The target was precorrin-2 dehydrogenase.

Target sequence: MLIVDLHLKGNLVIVIGSGNEGMKKVNSLLTQDCKILVISNKSNSQIERYVKQGKIQFKKTKLNDASFLLKYKPYLVMATTSDRTLNRKIVEKARRMKSYAYASDDPEVSDFAHPSVINIADTVQVAVSTGGSSPAMARKIRLKVESFLKKNISSEDIYQIKLQKFARFEAKQVLSTQLDRKKFLYSVMNDKHVKELLKEEKYKMTQTRVKKMLKEWS

Starting minibinder sequence: EDDVEILARFLDGSAILLYSKGETLEVEAYNNIVFSDKDIEDWAEPVRDLAGLKSINISRYDDDN

Modelled complex:
Amino acid sequence: MLIVDLHLKGNLVIVIGSGNEGMKKVNSLLTQDCKILVISNKSNSQIERYVKQGKIQFKKTKLNDASFLLKYKPYLVMATTSDRTLNRKIVEKARRMKSYAYASDDPEVSDFAHPSVINIADTVQVAVSTGGSSPAMARKIRLKVESFLKKNISSEDIYQIKLQKFARFEAKQVLSTQLDRKKFLYSVMNDKHVKELLKEEKYKMTQTRVKKMLKEWS
Amino acid sequence: EDDVEILARFLDGSAILLYSKGETLEVEAYNNIVFSDKDIEDWAEPVRDLAGLKSINISRYDDDN
Repeated sequence: MLIVDLHLKGNLVIVIGSGNEGMKKVNSLLTQDCKILVISNKSNSQIERYVKQGKIQFKKTKLNDASFLLKYKPYLVMATTSDRTLNRKIVEKARRMKSYAYASDDPEVSDFAHPSVINIADTVQVAVSTGGSSPAMARKIRLKVESFLKKNISSEDIYQIKLQKFARFEAKQVLSTQLDRKKFLYSVMNDKHVKELLKEEKYKMTQTRVKKMLKEWS
Repeated sequence: EDDVEILARFLDGSAILLYSKGETLEVEAYNNIVFSDKDIEDWAEPVRDLAGLKSINISRYDDDN
């Protein structure tokens, strides 16, 4: 049984693969009044019938990677191939592009194919799980967490996280101990010049400031 | 029934894990620099409330990553 977000109407769903798992997903999606595109290296009689009836679109191709997602803007992508590596690449790319994603190589997710990851500015990723015992509770918590984080993570917070990634990389080049790196990272977090530059959205200048601070660190 | 687990990963390599243990929402912050305990507590409070838990406990951990 396919359990997806109830807002599929009018949205594009891409199913990758046309085997048993893929066709199960297509058949479930046909009840959802969504646009269905199937991509597979093989067709079958069900696909041909659905295409003739105007119920789905089909693209016959062999996929080696997830680059096809750059061409399409799907609401949901369902990776149902037997190639676990390809399925994982598809899921990871789709999530970065803010599409919901599902992979059939995890059978526990097939009936609860909700986006497992909240994404905020490609900088914060949040996964919510209830151990499978209460899907309704997991959904409630996910929606509440998403609403809160979107309201309370500022653009300055986003820039500070990006700057901390840069600072951590730079500090690893020069400072040998975890404690020394931690002290440096806190000094960047608390630096008044960095705070002023971040408020002005001058990210390149904050990187220059961090390099100066590191050079003077001792 | 209350086996909630939340993992937040941040671009700087830090992470915050929330899970229920007894009547407590346990919050483990790994390599966290950007967010204060107050920020984390404010974020965790709606989760505590929805999960019916009594309290929040914050622990911080650092590693070389």

All structures and effects on binding described here were computed predictions, not measurements.

The first mutant carried E1Q/L50Y. Binder E1 had no stable target contact, while L50, in the first helix, lay against target K140, I141 and K144. Engineered into the starting sequence, the pair was predicted to preserve binding, and the start remained the parent sequence. Y50 kept I141 and K144 and exchanged K140 for M137, while binder W43 and P46 lost target V145 and K144, respectively. The larger ring seemed to redistribute the helix's packing without improving it.

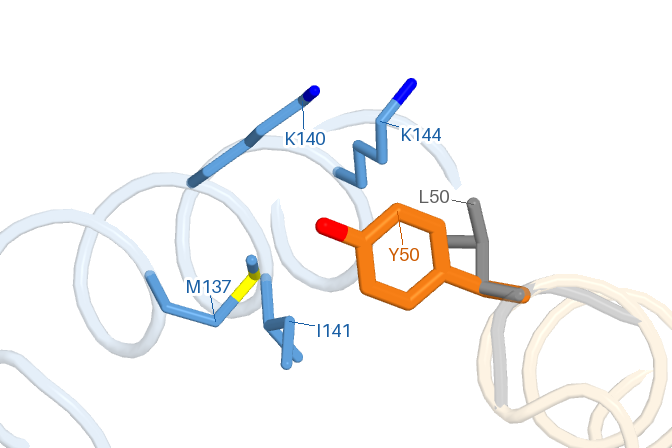
L50Y near target M137, K140, I141 and K144, with the old binder overlaid on the new pose, the old side chain gray, the new one orange and target residues blue. Only one of the repeated predictions is pictured each time, with dashes for its possible hydrogen bonds; the description keeps to bonds found in a majority of the models.

E5S/R9Q altered the first strand, where binder E5 and R9 formed backbone hydrogen bonds with target S129 and Q125. In the model, the pair seemed inconsequential for binding, and it was not kept. Both backbone bonds survived, and S5 added hydrogen bonds to target R96 and K98. Elsewhere, the binder's second strand gained packing against target R96, but some helix contacts and the salt bridge from binder D64 to target R181 disappeared. Gains and losses may have cancelled.

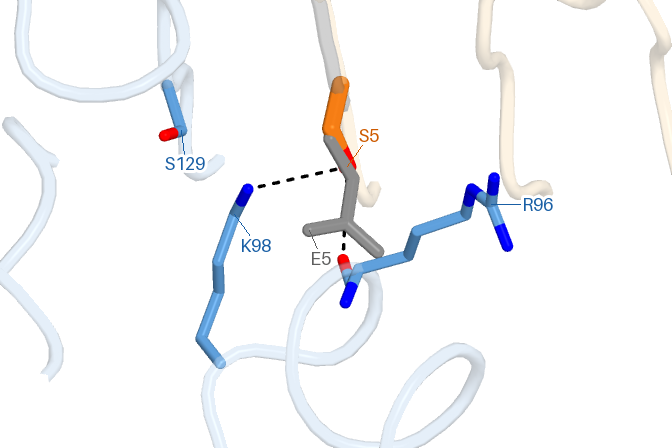
E5S with target R96, K98 and S129, the old binder overlaid on the new pose.

I33M/D64S changed two loop residues. Binder I33 nestled among target Q164, L185, Y186 and M189, and D64 touched Q178 and formed a salt bridge with R181. This mutant was expected to bind less avidly than the parent sequence and was set aside. M33 held only L185 and Y186, S64 lost the salt bridge, and binder N31 and N32 lost their backbone hydrogen bonds to target R168 and Y186. Flexible methionine may have seated the loop less well than branched isoleucine, though the lost charge could also have mattered.

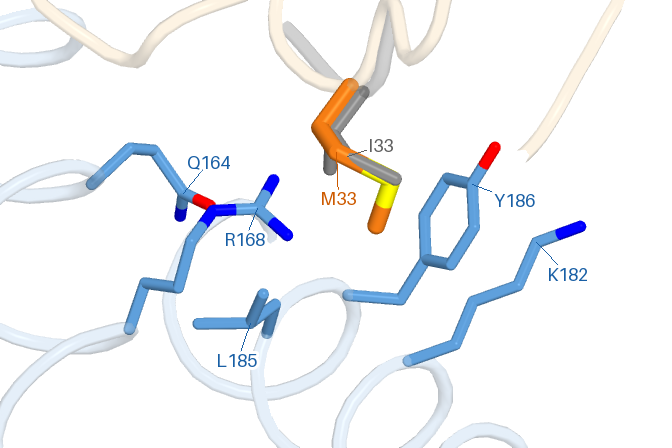
I33M with target Q164, R168, K182, L185 and Y186, the old binder overlaid on the new pose.

D63V replaced an aspartate in the binder's tail that only grazed target Q178. The substitution was predicted to tighten binding, and it entered the parent sequence. The backbone of V63 now formed a hydrogen bond with Q178. Since the side chain did not make that bond, valine probably helped indirectly, perhaps by favoring an extended tail or easing repulsion between binder D62 and D64 and the residue separating them.

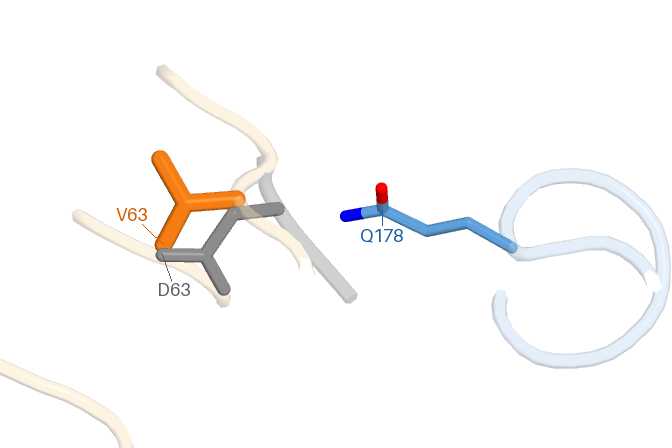
D63V beside target Q178.

V34L enlarged a binder loop residue that rested on target Q160, I161 and M189. It appeared unfavorable to modelled binding and was dropped. L34 reached target D157 but gave up M189, and neighboring binder F35 lost target I161. The site seemed to suit the compact shape of valine better than a longer hydrophobic side chain.

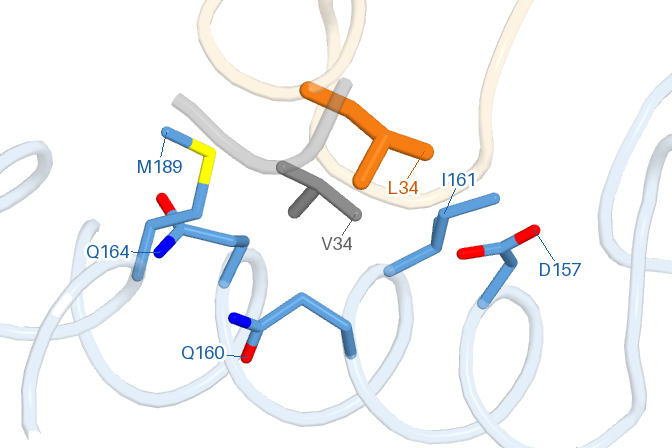
V34L among target D157, Q160, I161, Q164 and M189.

L17I lay in the binder's second strand, where leucine had no persistent contact with the target. The mutant was expected to bind about as avidly as the parent sequence, which stayed unchanged. Isoleucine found no lasting partner either, as might be expected of a conservative exchange away from the main contacts.

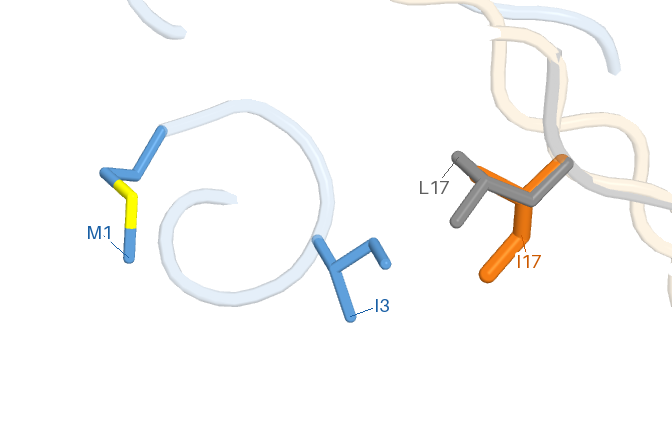
L17I with target M1 and I3.

In S14R/N32H, the second-strand serine had only brushed target R168, while the loop asparagine had bonded to target Y186 through its backbone. Together the substitutions were predicted to loosen binding greatly, and both were discarded. R14 made no stable contact, H32 lost the hydrogen bond and scarcely reached Y186, and binder P46 left target K144. Repulsion between the new arginine and R168, or distortion of the loop by histidine, could have been responsible, but neither substitution was tested alone.

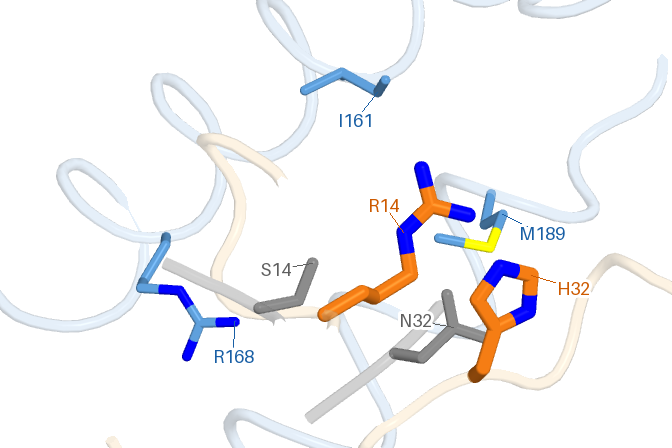
S14R/N32H with target I161, R168 and M189.

L11E/W43L combined a loop and a helix substitution. Binder L11 paired its backbone with target T123 and leaned on T123 and K165, while W43 covered target F148 and L149. The prediction suggested that the pair was unfavorable to binding, so it was not retained. E11 kept the old contacts and added a hydrogen bond to T123 and salt bridges to target K162 and K165, whereas L43 reached only F148. The new charge pairs may have been worth less than the hydrophobic bulk removed at one or both positions.

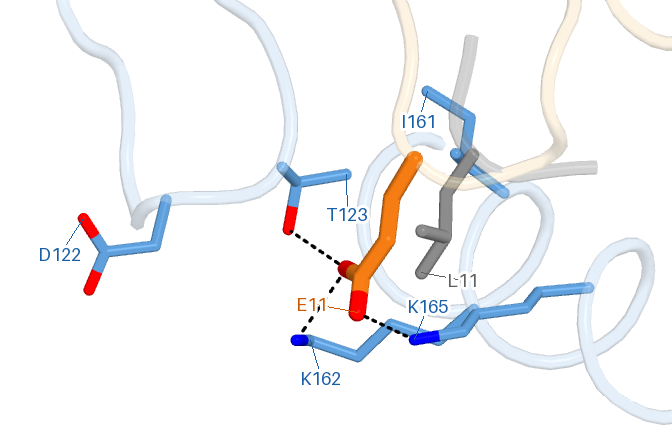
L11E with target D122, T123, I161, K162 and K165.

R9S shortened a first-strand residue whose backbone paired with target Q125. This binder was predicted to hold the target about as avidly as the parent sequence, and R9 stayed. Serine made the same backbone bond, as glutamine had earlier, suggesting that the position contributed mainly through its main chain.

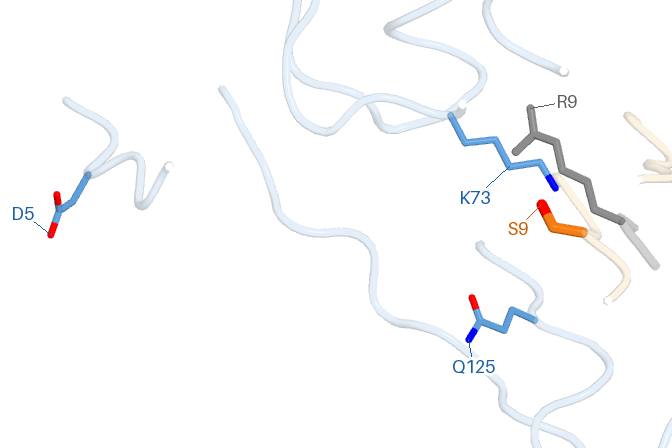
R9S with target D5, K73 and Q125.

V4H/R9N again changed the binder residue paired with target Q125, along with V4 in the same strand, which touched target I141. Introduced into the parent sequence, the pair weakened computed binding and was left out. N9 kept the backbone bond, and H4 touched target T130 as well as I141. Binder L11 gained target K162, while P46 lost K144. Given the tolerance at position 9, a polar ring against hydrophobic I141 was the likelier cause, although it was not isolated.

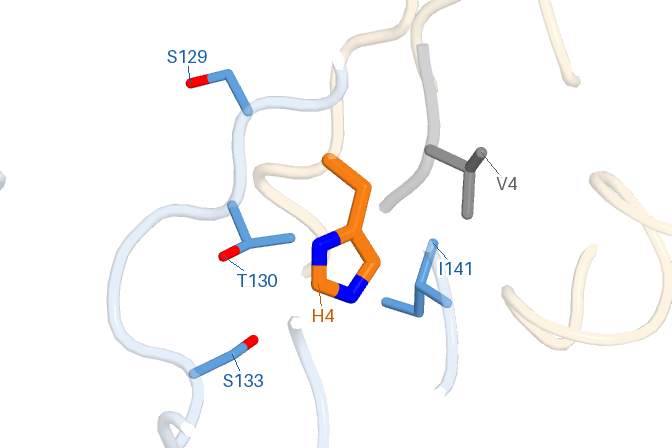
V4H with target S129, T130, S133 and I141.

L11E/I33V replaced the binder leucine lying on target T123 and K165 and trimmed the isoleucine among target Q164, L185, Y186 and M189. The combination seemed detrimental to predicted binding and was not adopted. E11 again formed salt bridges with target K162 and K165, and V33 kept all of isoleucine's partners, though binder P46 lost target K144. Both mutants containing L11E had thus fallen behind, perhaps because stripping water from glutamate cost more than its salt bridges returned. A looser fit of the smaller V33 was also possible.

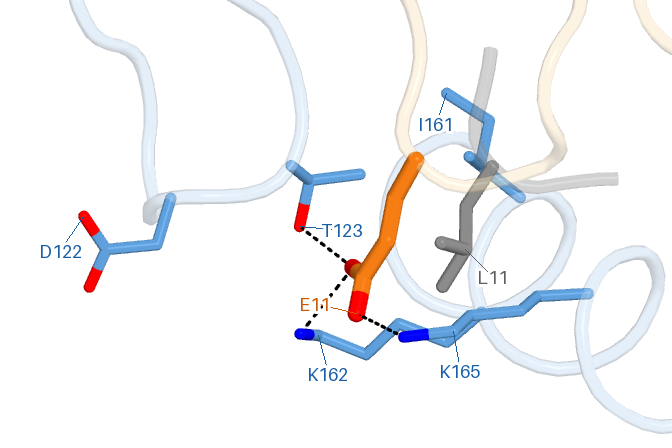
L11E beside target D122, T123, I161, K162 and K165.

L7K/W43F changed a strand residue whose backbone paired with target A127 and the helix tryptophan over target F148 and L149. The mutant was expected to match the parent sequence in avidity and was not carried forward. K7 preserved the backbone bond, F43 met target V145, F148 and L149, and binder D42 gained contact with F148. Phenylalanine covered more of this patch than leucine had, suggesting that either aromatic side chain could serve.

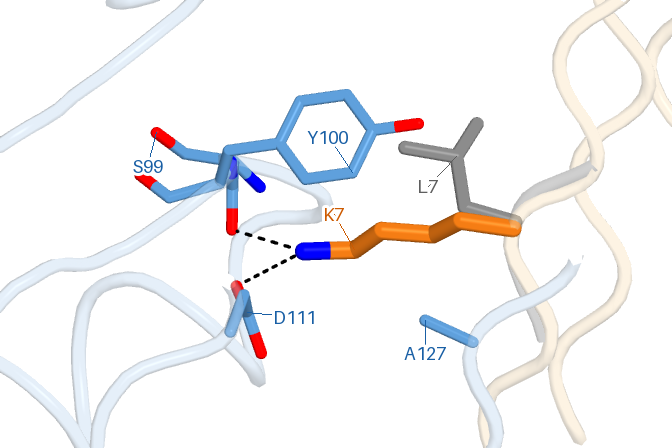
L7K with target S99, Y100, D111 and A127, the old binder overlaid on the new pose.

D12L removed a binder loop aspartate that sat against target I161, Q164, K165 and R168, engaging R168 through both a backbone hydrogen bond and a salt bridge. The substitution was predicted to weaken binding severely and was rejected. The binder could no longer be placed reliably on the target, so no new contacts could be assigned. A small acidic residue probably suited these positively charged surroundings, or the shape of the loop, far better than leucine.

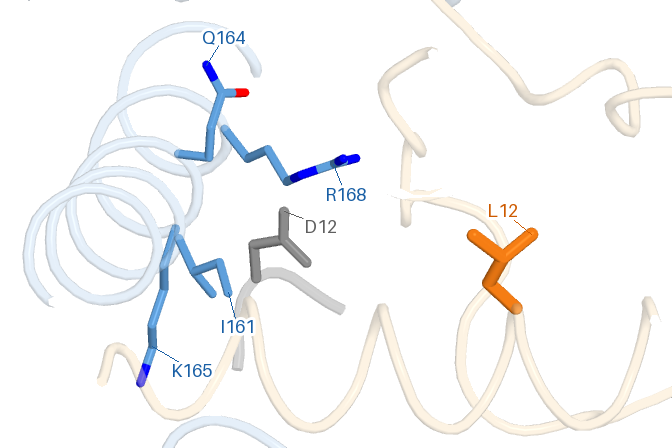
D12L with target I161, Q164, K165 and R168, the mutant overlaid on the parent's pose.

I6V trimmed a first-strand side chain that rested on target V128. It appeared to make little difference to modelled binding, and I6 was retained. Valine still reached V128, and binder E5 gained a salt bridge to target K98. Either branched side chain seemed sufficient for this hydrophobic contact.

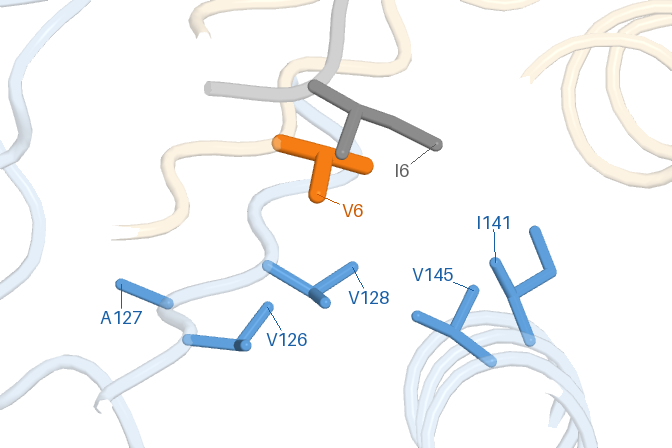
I6V with target V126, A127, V128, I141 and V145.

D2I/D39F replaced two binder aspartates: D2, near the amino terminus, only skimmed target T130, and D39, in the first helix, had no regular partner. The mutant was expected to bind more avidly, and it became the parent sequence, with D63V still in place. I2 settled against target M137, and F39 against F148, L149, N152 and I153. Binder F35 and D42 also gained target I153 and F148, respectively. Covering more hydrophobic surface was the likely benefit, but the share of each substitution was unknown.

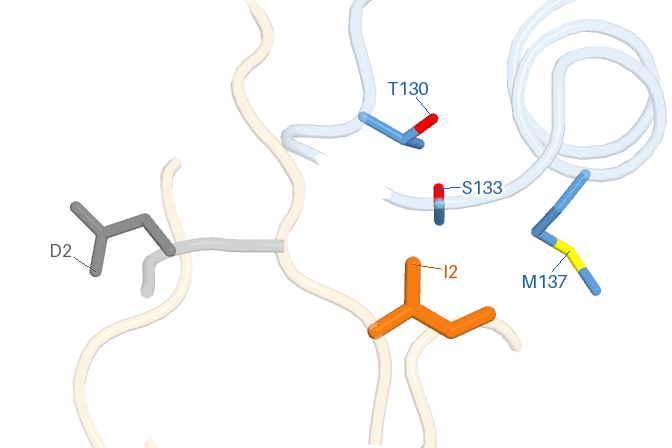
D2I with target T130, S133 and M137, the old binder overlaid on the new pose.

L11I changed the branching of the loop residue against target T123 and K165. Built into the new parent sequence, it left predicted binding about the same and was not kept. I11 maintained those contacts, including the backbone bond to T123, and added target K162. Binder D12 lost its packing and salt bridge with target R168, which hinted that this salt bridge alone did not explain the value of aspartate there.

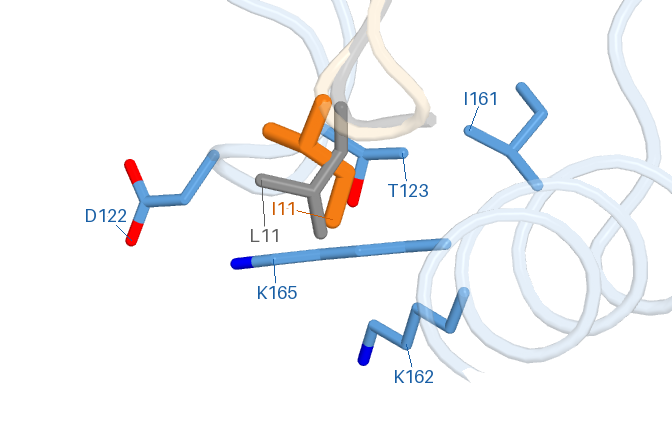
L11I with target D122, T123, I161, K162 and K165.

D12F put an aromatic ring in place of the aspartate lodged among target I161, Q164, K165 and R168. It appeared strongly unfavorable to computed binding, and D12 stayed. The binder shifted on the target, leaving F12 against target T123. Binder L11 lost target K165, and N31 and N32 lost their backbone bonds to target R168 and Y186. As with leucine, a larger nonpolar residue seemed incompatible with the seating of this loop.

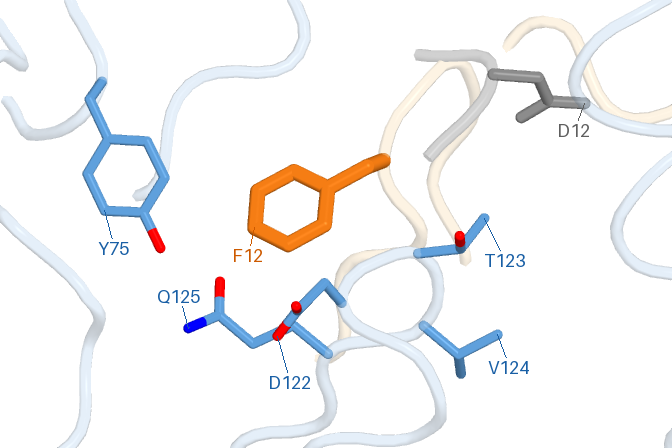
D12F with target Y75, D122, T123, V124 and Q125, the old binder overlaid on the new pose.

F35M/P46L changed a loop phenylalanine lying on target I153, D157 and I161 and a helix proline touching target K144. This binder was predicted to bind more avidly than the parent sequence, and both substitutions were kept. M35 made only glancing contact with the same partners, while L46 lay against target F148. Binder V34 gained target Q164 and W43 gained V126, although D12 lost its packing and salt bridge with R168, and L50 lost K140. Replacing proline may have improved both the helix and its packing, but methionine could also have let the loop settle, and the two were not separated.

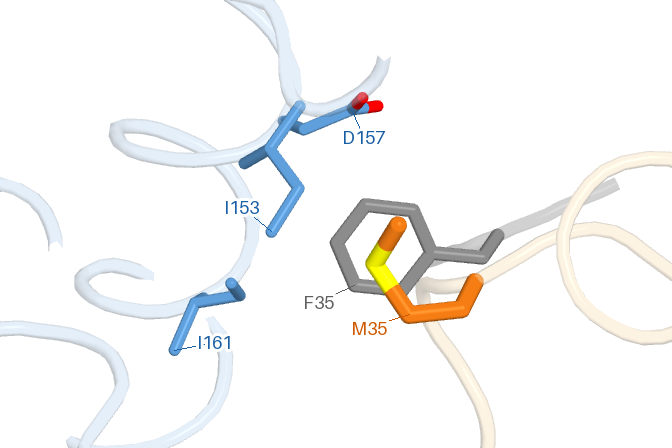
F35M with target I153, D157 and I161.

The best design overall carried D2I/F35M/D39F/P46L/D63V. It was predicted to bind far better than the start, with a confidently modelled interface.

Final sequence: EIDVEILARFLDGSAILLYSKGETLEVEAYNNIVMSDKFIEDWAELVRDLAGLKSINISRYDVDN

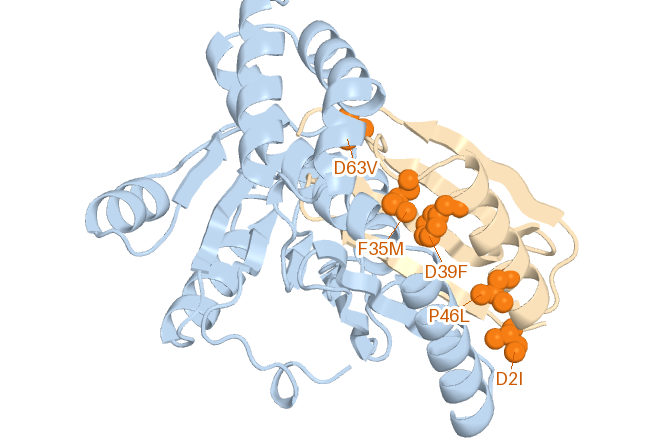
The whole final complex, with the target pale blue, the binder pale orange and side chains that differ from the start shown as orange spheres.

The predictions favored a binder whose first strand paired along the target's strand, with the backbones of binder D3, E5, L7, R9 and L11 meeting target G131, S129, A127, Q125 and T123. Side chains at binder positions 5, 7 and 9 appeared tolerant of change. Position 6 accepted isoleucine or valine, and position 11 leucine or isoleucine.

Beside that strand, the models favored hydrophobic coverage: binder I2 on target M137, and F39, an aromatic residue at 43 and L46 around target F148 and L149. In the binder's loops, they favored the small, acidic D12 beside target K165 and R168, branched I33 and V34 against target Q164 and M189, and backbone hydrogen bonds from N31, N32 and V63 to target R168, Y186 and Q178.

The clearest things to avoid were bulky hydrophobic residues at binder position 12 and the S14R/N32H pair, followed by leucine at 34. Mutants containing V4H, L11E, W43L or a replacement for I33 also lost predicted affinity, though always alongside a second substitution. Extra salt bridges were no assurance of a gain, and the predictions more often favored well-fitted nonpolar side chains that left the backbone hydrogen bonds intact.